Our target is the glycine cleavage system H protein.

Target sequence: MYKVIEGLLYQRSDEWLKVEDDLGIVGITDYAQDKLGDIVYLEEAKVGKVVNKGDTVISIESVKAAADIHSPVSGEIVEVNKEAINNPFIINEDPYEKGWLFKIKIKDKGELKDLMDAKSYSEYRK

Starting binder sequence: SNEAFDDDSDDTPDEKFDVAMAILDNAMEMLVEKRGLPDESSPHYQAVRSFFRDKAEELRDAGEITNRTFRAVLREAIALYAQ

The predicted pose of the binder on its target:
């Protein structure tokens, strides 16, 4: 059974979003990191880039697969996880804490209603 | 930083090549440490690294190191290494 964190929001493409006021922190789920296998490359998101909800922001390469990371909200990228870029394996080890990917300044909080809560995501990835 | 491969990057082809090699080296070293793959003293490690370097040199000389081309060569090299 894959770990799912209460209080985060989720997409069907297996990204999580943590909302702290107008700031969103984005990562991939425990399910996603397990299905990818050993992650060897995380594309660095461009600080200052404005994205729309659902846009591909960055990509991840693993020993057996690649994945595109879709933004769960519209906004501006404001921070990237340099530790994960330098050591992508931390995403496998700790996808919900150390393994976050980027931070986004949320443009439209109305978009959050379209995301799944932990119960819905757990049922989806049961 | 791997921003060097962005379409609007100011990096020279040589700087892009150096970043590409650093990313490959980091990826292979991580796999040695975490998965016990053959380390840099092994012929397998060196053969995979030389494969990647030769491809990256061709791209550099053509001015064609981009996010897409780099990722394709990286994926191929890592697949060879981990097989």
């Amino acid at each position: 059974m894959y770990k799912v964190i209460e209080g985060l929001l989720y997409q069907r493409s297996d990204e999580w979003l943590k909302v702290e006021d107008d700031l969103g922190i984005v990562g991939i789920t425990d399910y996603a990191q397990d299905k990818l296998g050993d992650i060897v490359y995380l594309e660095e998101a461009k600080v200052g880039k404005v994205v729309n909800k659902g846009d591909t922001v960055i990509s991840i390469e693993s020993v057996k697969a690649a994945a595109d990371i879709h933004s769960p909200v519209s906004g501006e990228i404001v921070e990237v996880n340099k530790e994960a870029i330098n050591n992508p394996f931390i995403i496998n080890e700790d996808p919900y804490e150390k393994g976050w990917l980027f931070k986004i300044k949320i443009k439209d909080k109305g978009e959050l209603k379209d995301l799944m809560d932990a119960k819905s995501y757990s049922e989806y990835r049961k | 930083s791997n921003e060097a491969f962005d379409d609007d990057s100011d990096d020279t082809p040589d700087e892009k090549f150096d970043v590409a090699m650093a990313i490959l080296d980091n990826a292979m070293e991580m796999l040695v440490e975490k998965r016990g793959l053959p380390d840099e003293s092994s012929p397998h490690y060196q053969a995979v690294r030389s494969f990647f370097r030769d491809k990256a040199e061709e791209l550099r000389d053509a001015g064609e190191i981009t996010n897409r081309t780099f990722r394709a060569v990286l994926r191929e090299a890592i697949a060879l290494y981990a097989q």

Every structure here is computed, and so is every verdict on whether an edit strengthens, weakens or preserves binding; nothing is measured.

## Candidate 1

We make four edits to the binder, E3->L, F5->L, K34->R and A77->S, and the prediction places the result above the starting design. In the binder's N-terminal loop, E3 sits against the target's E44, acid beside acid. L3 instead rests on the target's N86 and hydrogen bonds to it through the backbone. F5 only grazes the target's Y41, whereas L5 makes a backbone hydrogen bond to it.

In helix 1, R34 keeps the lysine's contact with the target's F89 and its salt bridge to E93. Position 77 has no lasting target contact either way. Relief of charge repulsion plausibly helps, though we can't separate the edits. All four go into our working design.

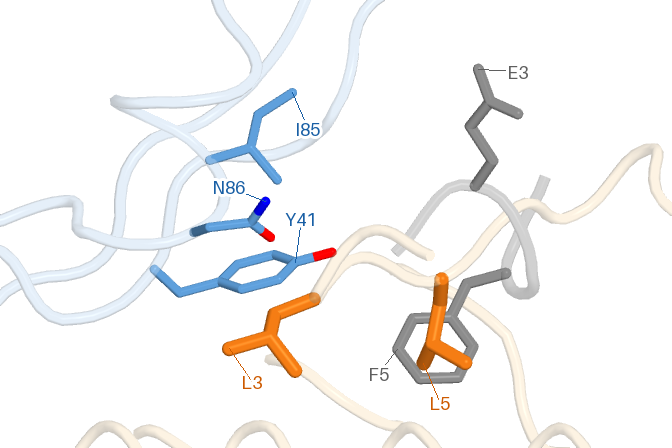
E3->L and F5->L near the target's Y41, I85 and N86, with the old binder laid onto the new pose, old side chains gray, new ones orange and target residues blue. In every panel, a dashed line is a polar contact in that particular model; the discussion ignores those that don't recur across predictions.

## Candidate 2

With A4->V, N26->F, R34->D and R75->L, predicted engagement with the target fades sharply, and no reliable pose emerges. Binder residues A4 and N26 make only glancing contacts beforehand, but R34 and R75 pair with the target's E93 and E61. Neither aspartate nor leucine can supply that positive charge, a likely part of the problem. We keep the working design.

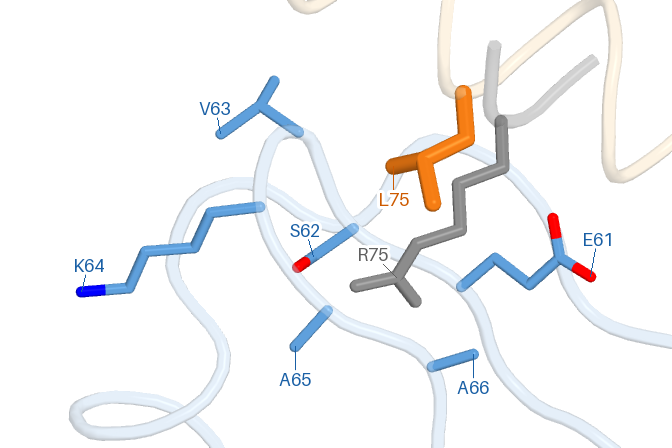
R75->L beside the target's stretch from E61 to A66.

## Candidate 3

Basically, N67->K pushes predicted binding downward. In helix 3, the binder's N67 hydrogen bonds to the target's Y41 and lies against E43. Lysine gains a salt bridge to E43 but gives up the bond to Y41, and the binder's N2, L3 and L5 lose hydrogen bonds too. An exposed salt bridge competes with water and may be worth little here, so we leave this edit behind.

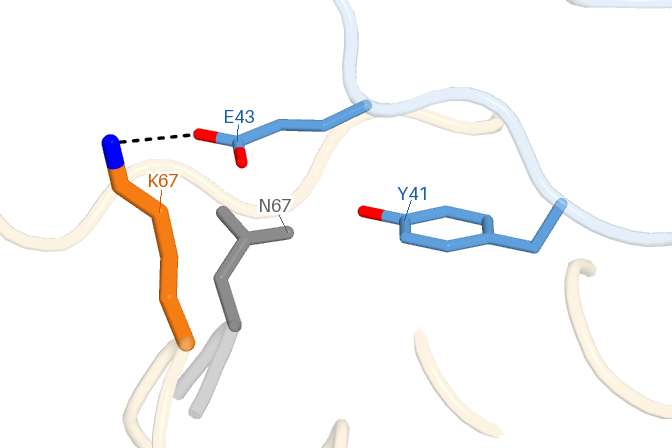
N67->K with the target's Y41 and E43.

## Candidate 4

After A4->R, L5->A, L31->N and R35->E, the binder is expected to bind far more loosely, and the model can't place it with confidence. The first two edits alter the loop near the target's Y41. In helix 1, a polar asparagine replaces the leucine covering the target's V63, and an acid replaces the arginine paired with its D38. Either mismatch could be costly, but neither is tested alone.

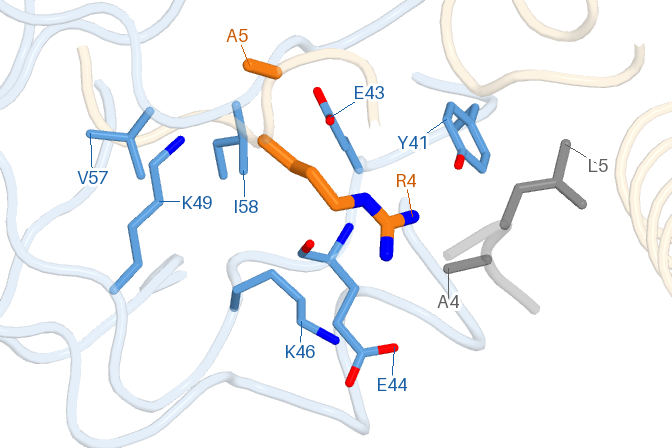
A4->R and L5->A near the target's Y41, E44 and K46, with the variant laid onto the earlier design's pose.

## Candidate 5

Incorporating A56->M and N67->I is predicted to boost affinity, and both join the working design. Position 56, in helix 2, makes no steady contact with the target before or after. I67 lies against the target's E43, without asparagine's hydrogen bond to Y41.

Notice that the same loop hydrogen bonds disappear as with K67, so their loss can't by itself explain that earlier decline. Isoleucine may fit better against the carbons of E43, or methionine may steady the binder's fold. The contacts don't settle it.

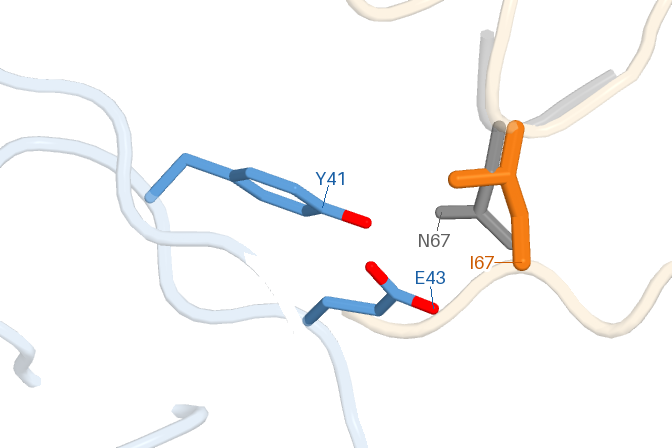
N67->I with the target's Y41 and E43.

## Candidate 6

Together, A4->G, N26->E, A27->L and L74->Y render the binder much less potent in the prediction, with no dependable pose. In the working design, A4 touches the target's E44 and N26 hydrogen bonds to the backbone of its N86. The binder's A27 and L74 fit against the target's V40 and Y41. Enlarging both may crowd that patch, although the other edits could also contribute.

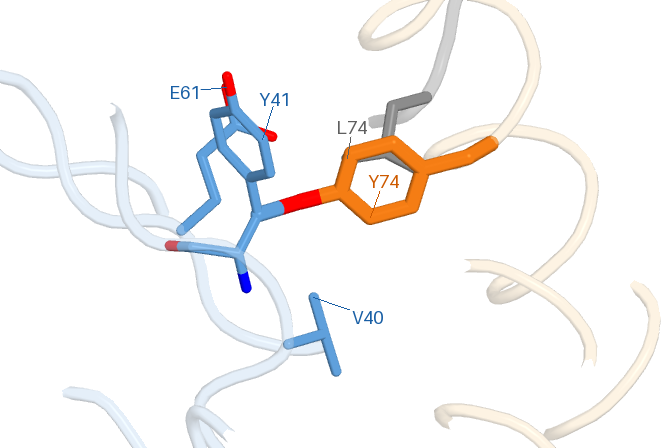
L74->Y among the target's V40, Y41 and E61.

## Candidate 7

The calculation places R34->P far below the working design. The binder's arginine leans on the target's F89 and pairs with E93, while proline does neither and just brushes D38. Proline also lacks the backbone NH a helix needs, so we may be distorting helix 1 as well as removing its contacts.

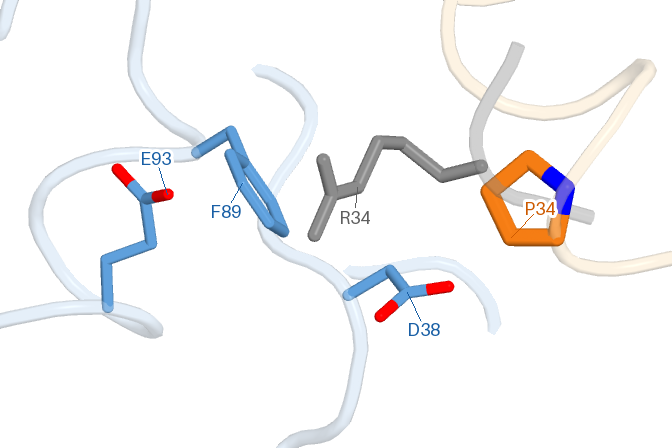
R34->P with the target's D38, F89 and E93.

## Candidate 8

The I78->L variant's predicted engagement falls steeply. In helix 3, isoleucine sits against the target's V63, whereas leucine meets V40 instead. The two side chains have the same size and similar hydrophobicity, but they branch at different carbons. That suggests the exact fit against V63 matters, and we keep isoleucine.

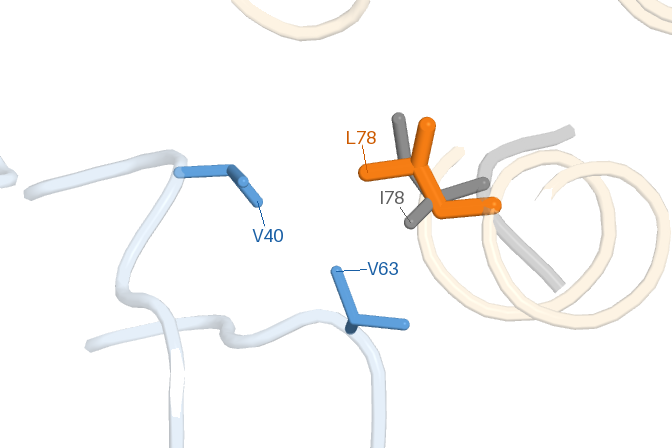
I78->L with the target's V40 and V63.

## Candidate 9

R75->Y drives computed binding a long way down. The binder's arginine forms a salt bridge with the target's E61 and rests on A65. Tyrosine merely skims those residues, along with S62 and K64. Because this edit comes alone, it gives us good reason to infer that position 75 needs a long, positive side chain.

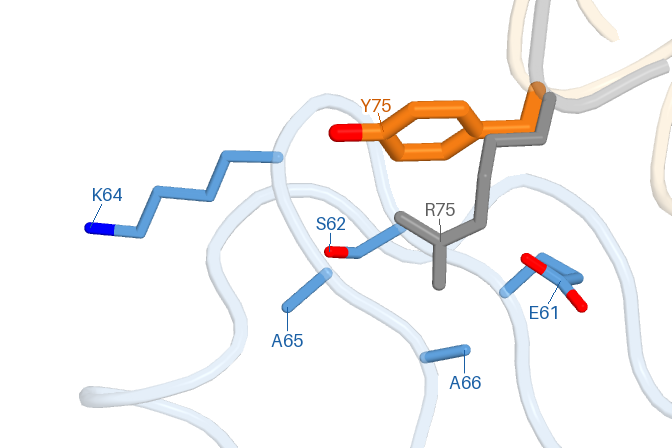
R75->Y near the target's E61, S62, K64 and A65.

## Candidate 10

After S1->N, L3->V, N26->D and R71->Q, the binder likely binds much more loosely, and its computed pose is uncertain. Beforehand, the binder's S1, L3 and N26 all lie by the target's N86. R71, in helix 3, rests on the target's Y41, hydrogen bonds to S59 and pairs with E61. Glutamine can hydrogen bond but has no charge, making it one suspect among the four edits.

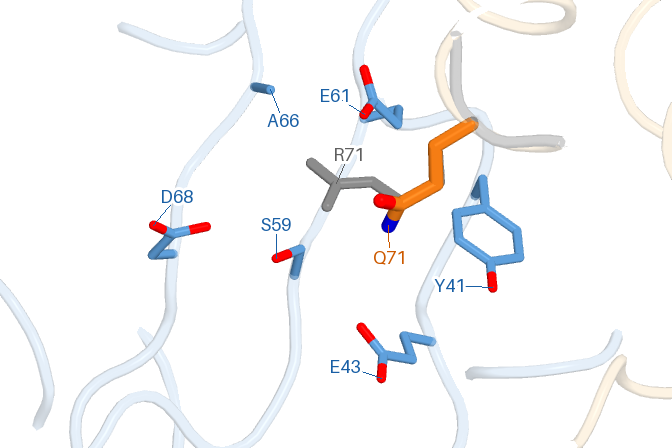
R71->Q near the target's Y41, S59 and E61, with the variant laid onto the earlier design's pose.

## Candidate 11

Incorporating L3->Y is expected to reduce affinity. Both side chains lie against the target's N86, and the binder's R71 even gains some contact with the target's E61. The contacts don't account for the decline, so we keep leucine without a firm explanation.

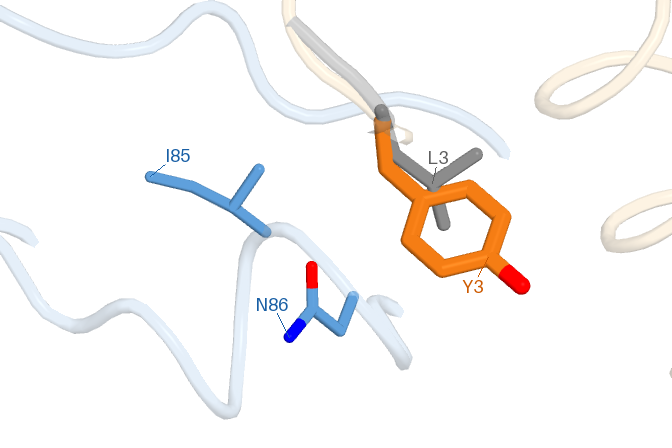
L3->Y beside the target's I85 and N86.

## Candidate 12

A82->L renders the binder more potent in the prediction. Alanine, near the end of helix 3, has no sustained contact with the target. Leucine reaches the target's V63, joining the binder's L31 and I78 around it.

Elsewhere, the binder's S1 and L3 gain backbone hydrogen bonds to the target's N86, while L31 loses touch with V40 and R34 loses its salt bridge to E93. Covering more of a hydrophobic valine plausibly outweighs those losses. We carry L82 into the working design.

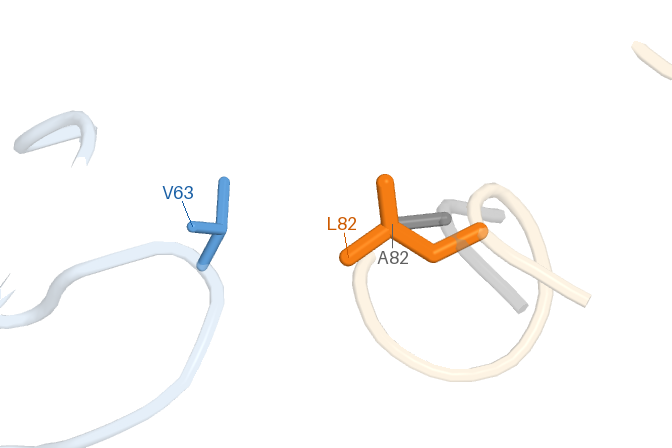
A82->L with the target's V63.

## Candidate 13

The model ranks the combination of L31->Y, R34->K, R75->Q and L82->E far below the working design and finds no convincing pose. The binder's two leucines on the target's V63 become a bulky aromatic and an acid, and position 75 loses the charge that pairs with the target's E61. Those look more disruptive than restoring the original lysine beside the target's F89, but we can't apportion the loss.

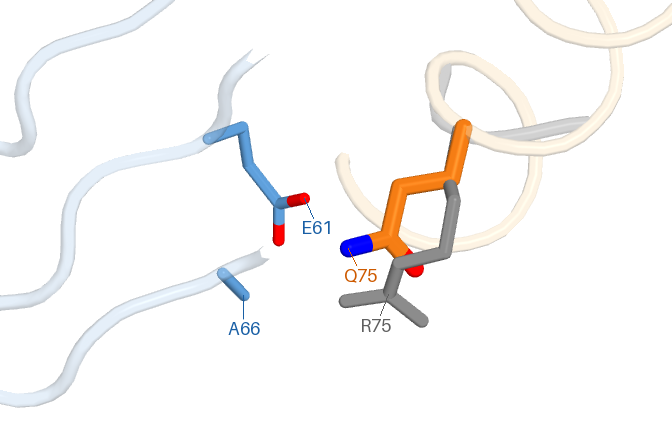
R75->Q near the target's E61 and A66, with the variant laid onto the earlier design's pose.

## Candidate 14

With N2->F, L3->V, R35->M and F70->Y, modelled engagement drops heavily, leaving no trustworthy pose. The binder's N2 and L3 normally hold the target's E44 and N86, R35 pairs with its D38, and F70 rests on its Y41. These edits remove a hydrogen-bonding side chain, shorten a leucine, neutralize a charge and add a hydroxyl at a packed surface. Any of those might contribute.

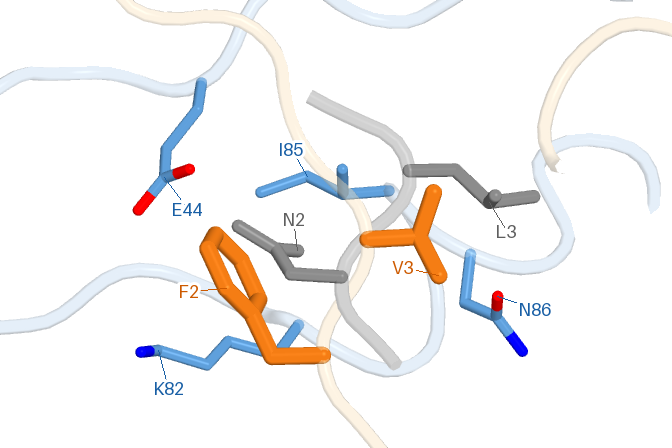
N2->F and L3->V near the target's E44, K82, I85 and N86.

## Candidate 15

Basically, S1->L and R71->W push predicted binding far downward, and the pose becomes unreliable. The binder's S1 bonds to the target's N86 through its backbone, which leucine could in principle still do. Tryptophan, though, is rigid and neutral, a poor substitute for an arginine that spans the target's Y41, S59 and E61. That makes it the likelier cause, though it isn't isolated.

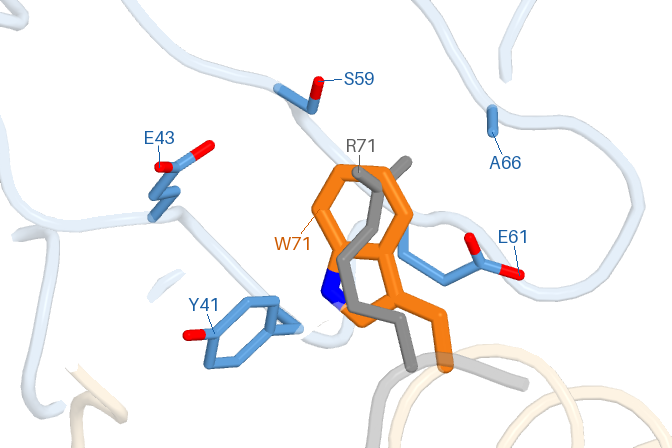
R71->W among the target's Y41, E43, S59 and E61.

## Candidate 16

After L3->Q, A27->G, L74->Q and I78->M, we expect much looser binding, and the model offers no firm pose. In the working design these binder positions meet the target's N86, V40, Y41 and V63, respectively. Two leucines turn polar, alanine loses its methyl group and isoleucine loses its branch. The combined cost probably reflects weaker nonpolar packing.

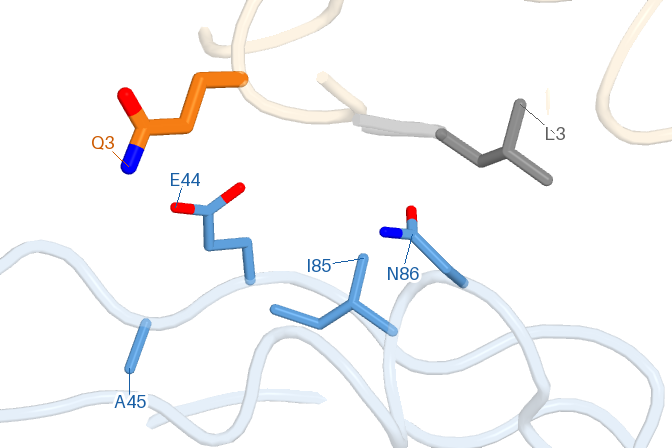
L3->Q near the target's E44, I85 and N86, with the variant laid onto the earlier design's pose.

## Candidate 17

Incorporating R71->E is predicted to reduce affinity greatly. Glutamate still touches the target's Y41 and E61 and still hydrogen bonds to S59, but the salt bridge gives way to like charges near both E43 and E61. The binder's R68 picks up the target's E43 and S59, without rescuing the result, and the loop loses its bonds to N86.

With so much local contact preserved, charge is the natural explanation. It also fits the variants carrying Q71 and W71.

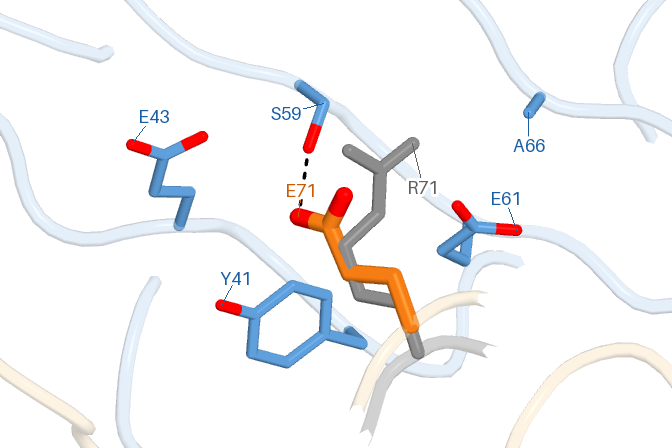
R71->E among the target's Y41, E43, S59 and E61.

## Candidate 18

R34->E and R35->F render the binder far less potent, according to the model. E34 still leans on the target's F89, but brings a negative charge close to E93. F35 lies against the target's D38 and F89, replacing the salt bridge to D38, and the loop again lets go of N86. Extra aromatic contact seems a poor trade for two positive charges facing acids.

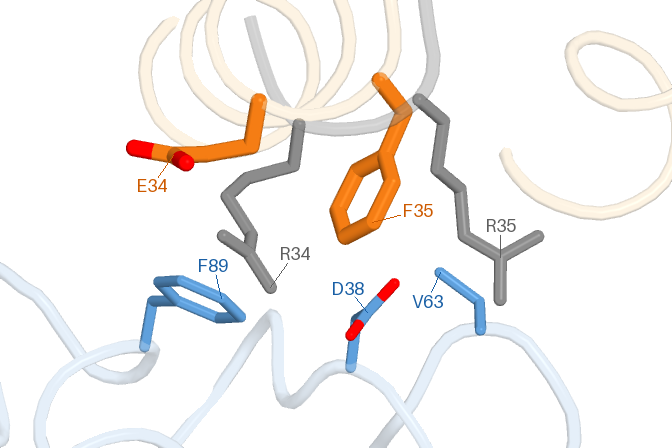
R34->E and R35->F with the target's D38, V63 and F89.

## Candidate 19

The prediction puts M30->V, R35->Y, F70->I and R71->N well below the working design, a large loss. Binder position 30 shifts from the target's F89 to V40, and Y35 trades the salt bridge with D38 for a hydrogen bond and contact with V63. I70 makes no steady contact, and N71 keeps only the bond to the target's S59. The binder's D8 also loses its salt bridge to the target's K46. Uncovering the target's Y41 while breaking several charge pairs probably explains the drop.

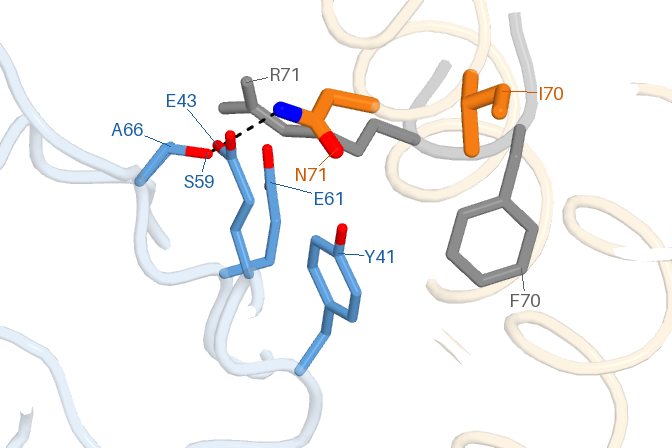
R71->N and F70->I near the target's Y41, E43, S59 and E61.

## What the target wants

Our best design is candidate 12, which carries E3->L, F5->L, K34->R, A56->M, N67->I, A77->S and A82->L. Its predicted binding is far better than the starting design's, and its modelled interface is confident.

Final binder sequence: SNLALDDDSDDTPDEKFDVAMAILDNAMEMLVERRGLPDESSPHYQAVRSFFRDKMEELRDAGEITIRTFRAVLRESIALYLQ

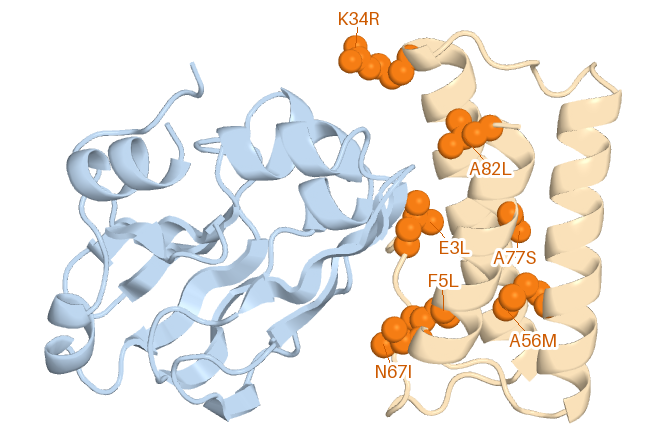
The whole final complex, with the target pale blue, the binder pale orange and the side chains that differ from the start as orange spheres.

The predictions favor a closely fitted hydrophobic center. The binder's I23, F70 and L74 cover the target's Y41, a small A27 meets V40, and M30 lies on F89. The binder's L31, I78 and L82 surround the target's V63, where single edits support isoleucine at 78 and leucine at 82. Evidence for the other central positions comes only from contacts or grouped edits.

Around that center, the predictions favor binder arginines: R71 and R75 for the target's E61, R35 for its D38, and R34 along F89 near E93. Positive charge isn't welcome everywhere, since lysine at 67 fares worse despite its salt bridge, and the best design has isoleucine there. At the edge, the binder's D6 and D8 pair with the target's K46, while N26 and the loop's L3, preferred over tyrosine, hold its N86.

What the models disfavor is placing acids opposite the target's acids, exchanging those arginines for neutral side chains, putting proline at 34 in helix 1, and altering the shape of the side chain at 78, even from isoleucine to leucine.